Minibinder variants against bacterial chemotaxis protein CheW

Target sequence: MESKNKDPEQEGAVSEPMLQVVSFELGKEVFAVDILRVQEIIRMMEITEVPNAPEFVEGVISLRGKVIPVVDLRKRFHIPVKEHNPQERIIVVKISDKPLGVIVDSVLEVLRFLKDEIEPTPAVFNHMDSQCFAGVAKAKDRLLIILDETKILSDSEQRRL

Starting binder: NRRAELYREYLERFDEFSRVFNEFMEYLDETEEDDYEDEAYQEARDRLTEAREEFIEAVAALQ

This is the structural model for those sequences.
């Protein structure tokens, strides 16, 4: 007689993988990015435009002597940009050992999820180029869209910046 | 057991990081200075960085 079982109760009790994120707003939507990828959060600062970049690439900033490209996630995901928004922030994320600043409408809070609370991205988000979305989670009464920050720029765009 | 102690530490470090994160965001909301070489900004950032690093250690220990 053979038993090919694993004890599901011990597996469930021992390993509950966790995801920890910084949540932020783009328009009416709530997004999130892995805390392990977030290097810094700053206020808006002067951005130097870069010629011939995609429209969602705002340019570059100088932060303590490092030149960091900055993209506008509202433009990246086709969300209208609000006028006179003092809550705008730049989140500096690390992608393949390089910093990238992303402009958001506001930064909210740190949250944690079990990995099994993350569901596939609903098809309703396909108009926003959902290739960049790793899934969705629910917090309180809001849906969060989990970003895969490595997909914000295409491979060719990363090589040019 | 050992696993439960690691998970409790993870939760405590998460709560502390979350608290320090909120303090940092309040600092950004309340100040109007854009000079990121400023000593006050660097101190606030350093506190947040330290809390993050301690939390990451707890994440790593828990796997």
């Amino acid at each position: 007689m053979e038993s090919k079982n694993k004890d599901p109760e011990q597996e469930g009790a021992v390993s509950e993988p966790m995801l920890q994120v910084v949540s932020f707003e783009l328009g009416k939507e709530v997004f999130a990015v892995d805390i392990l990828r977030v290097q810094e959060i700053i206020r808006m600062m002067e951005i130097t435009e870069v010629p011939n970049a995609p429209e969602f690439v705002e340019g570059v900033i100088s932060l303590r002597g490092k030149v960091i490209p900055v993209v506008d996630l509202r433009k990246r995901f086709h969300i209208p940009v609000k006028e006179h928004n003092p809550q705008e922030r730049i989140i500096v994320v690390k992608i393949s050992d390089k910093p990238l600043g992303v402009i958001v409408d506001s930064v909210l809070e740190v949250l944690r999820f079990l990995k099994d609370e993350i569901e596939p991205t609903p098809a309703v988000f396909n108009h926003m180029d959902s290739q960049c979305f790793a899934g969705v989670a629910k917090a309180k009464d809001r849906l969060l869209i989990i970003l895969d920050e490595t997909k914000i720029l295409s491979d060719s765009e990363q090589r040019r910046l | 057991n050992r696993r439960a102690e690691l998970y409790r530490e993870y939760l405590e470090r998460f709560d502390e990081f979350s608290r320090v994160f909120n303090e940092f965001m309040e600092y950004l909301d309340e100040t109007e200075e854009d000079d990121y070489e400023d000593e006050a900004y660097q101190e606030a950032r350093d506190r947040l960085t330290e809390a993050r690093e301690e939390f990451i250690e707890a994440v790593a220990a828990l796997q």

All structures and effects on binding described here were computed predictions, and none was measured.

1. Given Y10A/Y36H, the model expected much weaker binding than for the starting design. Y10, in the binder's first helix, had lain against target M18, Q20 and R112 and hydrogen bonded to Q20, whereas alanine made no lasting contact. In the binder's loop, H36 kept the tyrosine's contact with target I42 and its hydrogen bond to the R43 backbone, trading L63 for R43 and M45. Losing the Y10 ring seemed the likelier cause, though neither change was tested alone. Both were discarded.

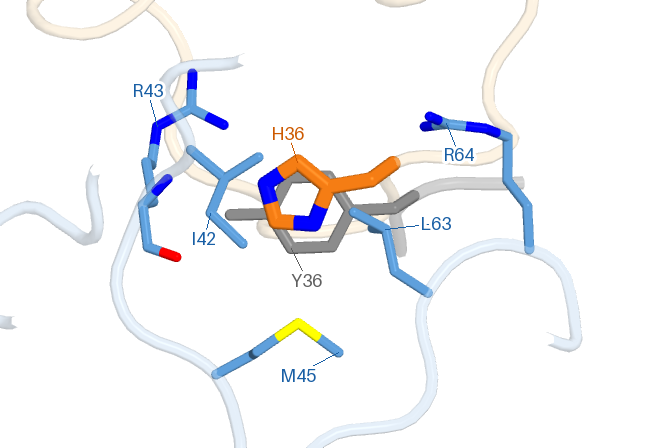
Y36H near target I42, R43, M45, L63 and R64, with the old side chain in gray, the new one in orange and target residues in blue. In every panel, a dashed line is a polar contact in that particular model; the discussion ignores those that don't recur across predictions.

2. With Y41N/V59I, both in the second helix, predicted binding improved over the starting design. Binder Y41 had hydrogen bonded to target E40, while the shorter asparagine only grazed target R43. The extra carbon of I59 turned a marginal contact with target Q20 into proper packing. Elsewhere, binder F24 and L28 eased off target I41, and binder Y36 left target I42. Better packing at Q20 may have outweighed these losses, but the credit could not be divided. Both changes were carried forward.

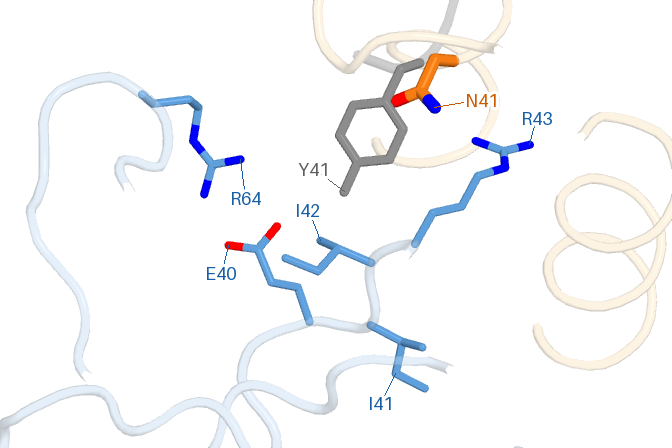
Y41N shown with target E40, I41, I42, R43 and R64.

3. F14L/M25D was evaluated next, and the prediction was strongly unfavorable against the best design so far. In the first helix, F14 had covered target V110, L111 and R112, of which leucine reached only R112. M25 had rested on target I41 and V107, and aspartate gave up both for a salt bridge with target R89. Binder Y7 gained contacts with target M18 and R112. The new polar interactions apparently could not replace the lost hydrophobic packing, and the pair was dropped.

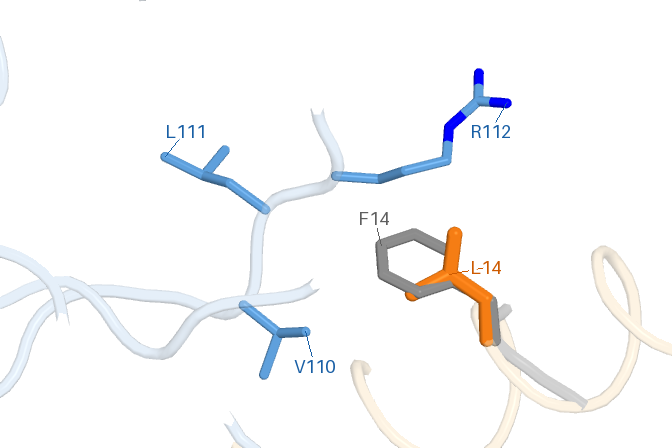
F14L beside target V110, L111 and R112.

4. D29E produced predicted binding equivalent to that of the best design so far. At the end of the first helix, D29 had formed a salt bridge with target R89, and the longer glutamate hydrogen bonded to target Q87 instead. One polar contact seemed about as useful as another here, so D29 stayed.

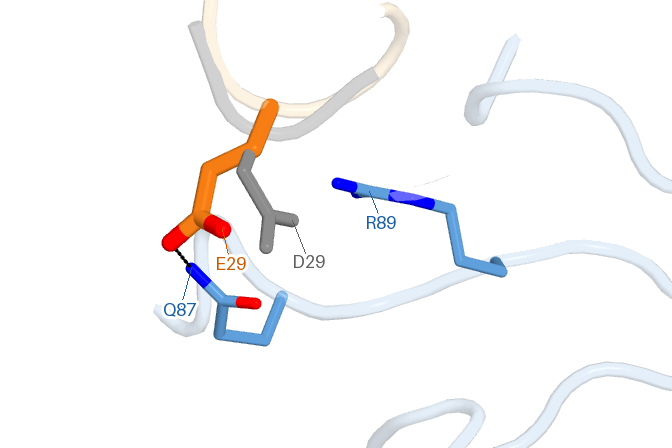
D29E with target Q87 and R89.

5. For L28W, the model expected binding to fall sharply. L28, late in the first helix, had sat against target R43 and R89. Tryptophan kept these, reached target I41 and I42, and added a backbone hydrogen bond to R43, but binder M25 lost its contact with I41. The bulky indole may have crowded a neighbor out of a better fit, despite touching more of the target itself. Leucine was retained.

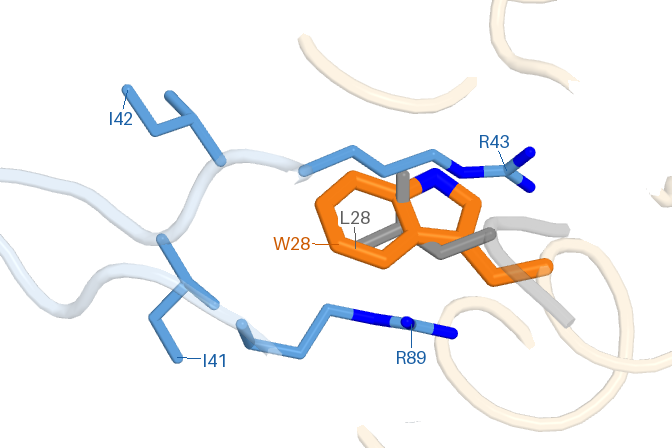
L28W among target I41, I42, R43 and R89.

6. Given L28W/T31N, the model expected greatly diminished binding. W28 made the same contacts as in variant 5, and binder M25 again came away from target I41. In the loop, N31 kept the backbone hydrogen bond to target R43 but lost the one made by the threonine side chain, while binder Y36 regained target I42. Since L28W alone had also brought a large predicted loss, the tryptophan was probably enough to explain this one. Neither change was kept.

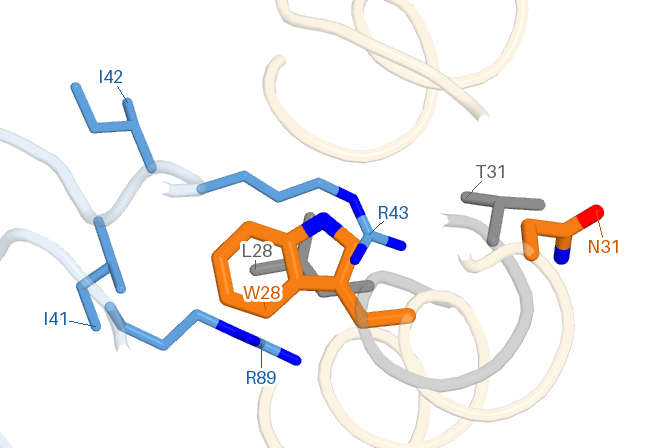
L28W/T31N shown with target I41, I42, R43 and R89.

7. With Y36Q, predicted binding was comparable to the best design so far. This loop tyrosine had leaned on target L63, whereas glutamine only brushed L63 and R64. The ring evidently contributed little in this design, which fitted the suspicion that Y10A had done the damage in variant 1. Y36 stayed.

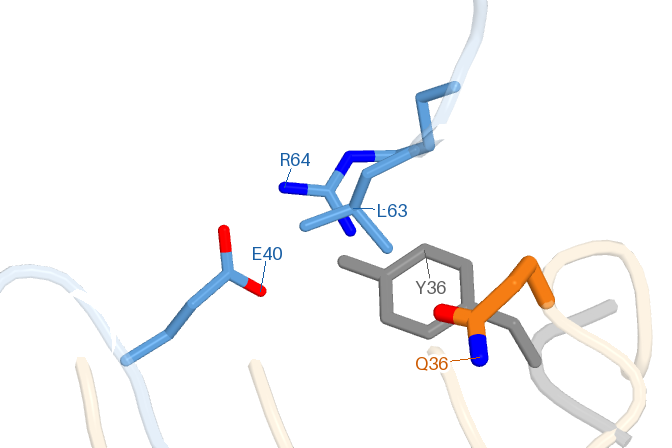
Y36Q near target E40, L63 and R64.

8. For R45Y, in the second helix, the prediction was neutral. Binder R45 had hydrogen bonded to the backbone of target I41 while lying close to the positive charge of target R43. Tyrosine preserved the bond, removed the like-charge pairing and settled against target I42, but binder Y36 lost contact with target L63. Gains and losses may have cancelled, and the change was not adopted.

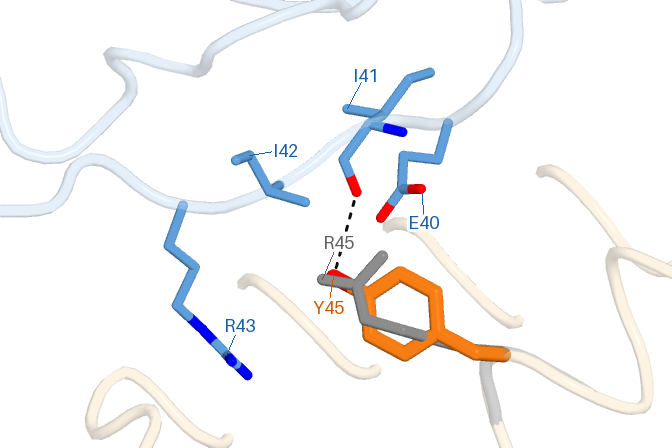
R45Y with target E40, I41, I42 and R43.

9. F24L produced looser predicted binding than the best design so far. At this first-helix position, phenylalanine and leucine both made only glancing contact with target I41, and binder F55 gained a contact with target I35. The contacts did not explain the decline, although the ring may have helped support the binder's own helices. F24 was retained.

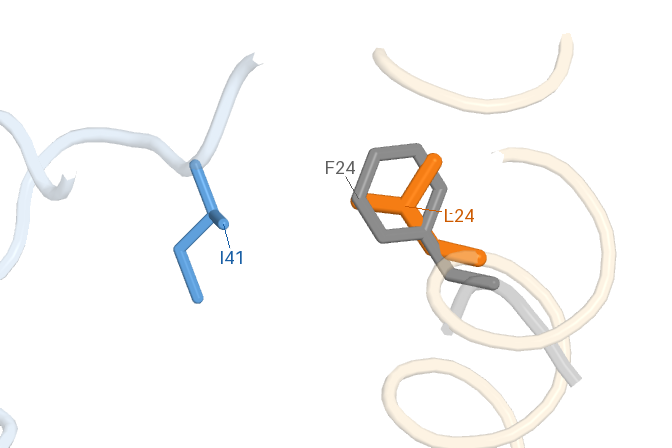
F24L beside target I41.

10. For R8Y, the model expected binding to hold. Near the start of the first helix, R8 had skimmed target E9, and tyrosine skimmed target K6 and P8 instead, while binder L11 picked up target N5. These contacts with the target's N-terminal stretch seemed too peripheral to matter, and R8 stayed.

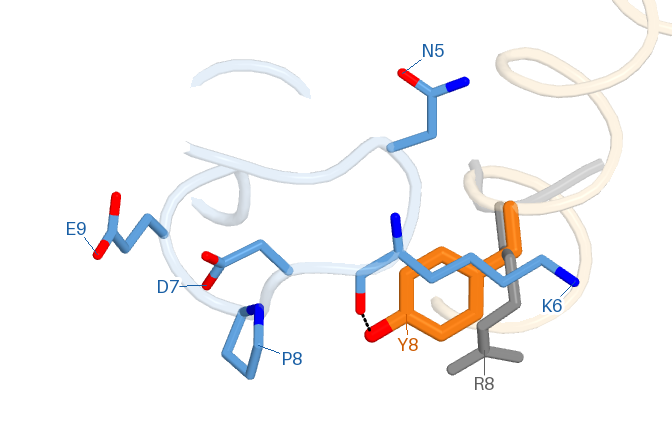
R8Y alongside target N5, K6, D7, P8 and E9.

11. Given F24Y, the model expected improved binding. Where phenylalanine had hardly reached target I41, tyrosine packed against it and hydrogen bonded to its backbone. Binder Y36 also gained contacts with target E40 and I42, though target R43 lost its hydrogen bond to the binder's T31 side chain and its salt bridge with binder D34. The added hydroxyl probably anchored the ring by satisfying an exposed backbone group on the target strand. F24Y joined Y41N/V59I in the best design so far.

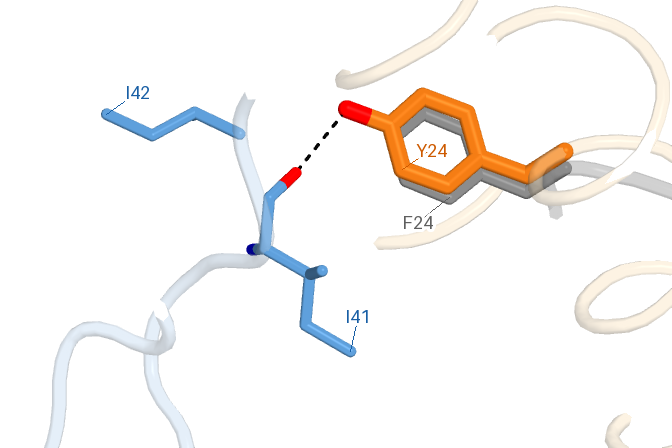
F24Y with target I41 and I42.

12. With F55Q, predicted binding was reduced relative to the best design so far. F55, in the second helix, had lain against target Q20, and glutamine kept that contact while adding a hydrogen bond. However, binder I59 lost Q20 and binder E33 lost its backbone bond to target R43, even as binder Y7, F14 and T31 gained contacts. The new bond apparently did not make up for the aromatic surface and the disturbed packing around Q20, so F55 stayed.

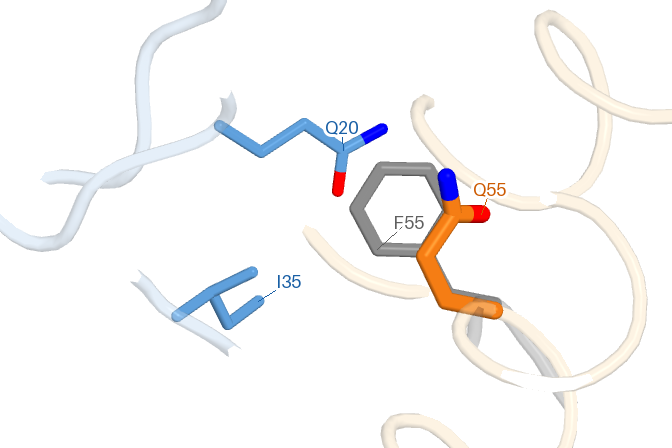
F55Q near target Q20 and I35.

13. D29P/N41E drew a strongly unfavorable prediction. P29 lost the aspartate's salt bridge with target R89, while binder E41 formed one with target R43, which the asparagine had only grazed. Binder Y24 came off target I41, and binder L28 and E33 lost contacts with R43. Proline has no backbone NH and may have distorted the end of the first helix, but its effect was not separated from that of N41E. Both were discarded.

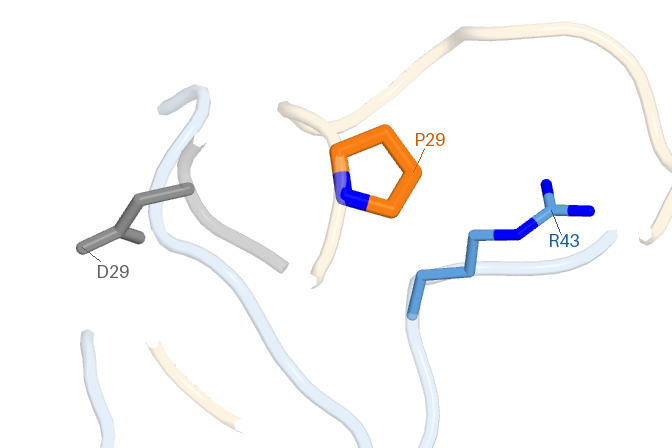
D29P with target R43, the old binder being laid onto the new pose.

14. R52K produced predicted binding about equal to the best design so far. From the second helix, R52 had hydrogen bonded to the backbone of target I35, L36 and V38. Lysine kept the V38 bond and lay against I35. A long, positively charged donor seemed sufficient, even without arginine's wider network. R52 was left in place.

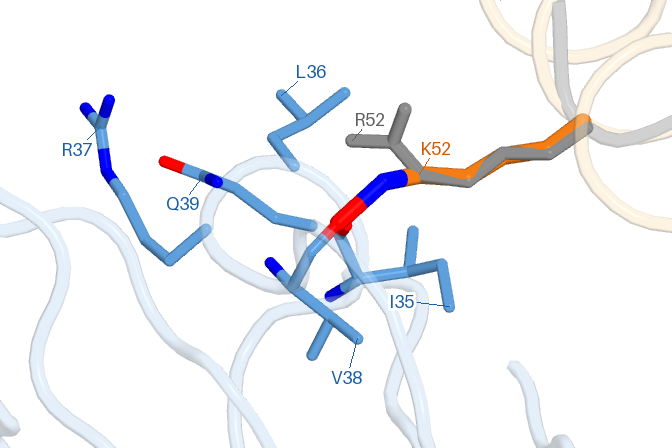
R52K facing target I35, L36, R37, V38 and Q39.

15. For Y24D, the model expected binding to fall steeply. Aspartate lost both the packing against target I41 and the hydrogen bond to its backbone. Binder Y36 also lost target E40 and L63, while binder T31 gained packing against target R43. A short, charged side chain was presumably a poor match beside isoleucine, and it could not donate a hydrogen bond as the hydroxyl could. Y24 was retained.

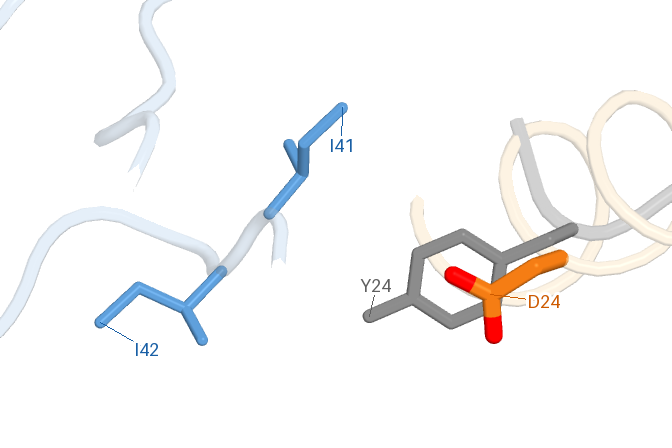
Y24D beside target I41 and I42.

16. Given L11Q/Y24W, the model expected much weaker binding. In the first helix, Q11 hydrogen bonded to target R112, which leucine had scarcely touched. W24 still bonded to the backbone of target I41 but no longer packed against that residue. Binder Y36 lost its interactions with target E40 and R64, while binder L28 gained target I41 and binder T31 gained a bond to target R43. The larger ring may have fitted poorly, though L11Q could also have contributed. Neither change was kept.

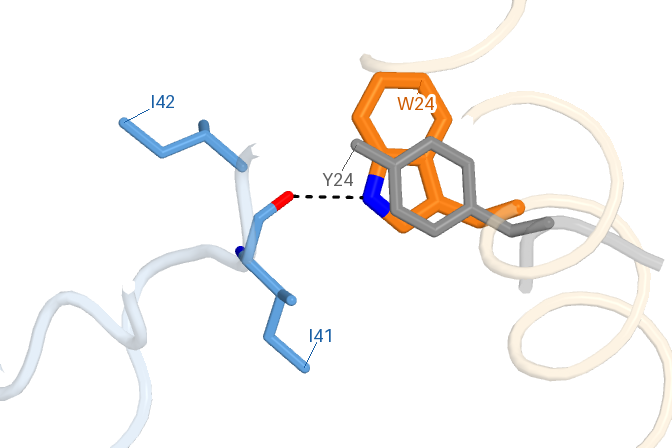
Y24W shown with target I41 and I42.

The best design overall was variant 11, carrying F24Y/Y41N/V59I. It was predicted to bind far better than the starting design, and its interface was modelled with confidence.

Final binder: NRRAELYREYLERFDEFSRVFNEYMEYLDETEEDDYEDEANQEARDRLTEAREEFIEAIAALQ

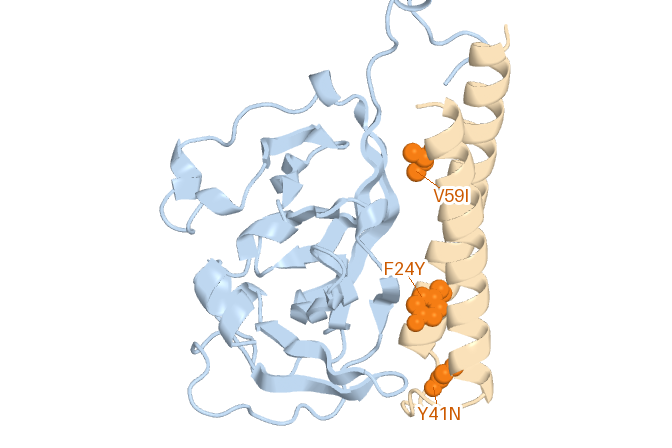
The whole final complex, with the target in pale blue, the binder in pale orange and the side chains that differ from the start as orange spheres.

The predictions favored a binder whose first helix laid aromatic and hydrophobic side chains across the target's strands. Binder Y10 covered target M18, Q20 and R112, F14 covered V110 to R112, and M25 met I41 and V107. Variants that shrank these residues or introduced a charge fared much worse, although always with paired changes. Binder F17 and F21, never varied, filled out this surface around target I35, V22, I41 and V107 to V110. At binder position 24, tyrosine was preferred to phenylalanine, leucine and aspartate, apparently because it combined packing against target I41 with a backbone hydrogen bond. At position 28, leucine was much preferred to tryptophan.

On the second helix, the predictions favored hydrophobic packing around target Q20, supplied by binder F55 and by I59, which arrived together with N41. Binder I56 met target L36, and either arginine or lysine at position 52 served the target backbone at V38. Binder positions 8, 29, 36 and 45 each tolerated a substitution without predicted gain. The predictions argued against trading hydrophobic packing for a polar contact at position 55 and probably 25, against extra bulk at 28, and, less certainly, against tryptophan at 24 or proline at 29.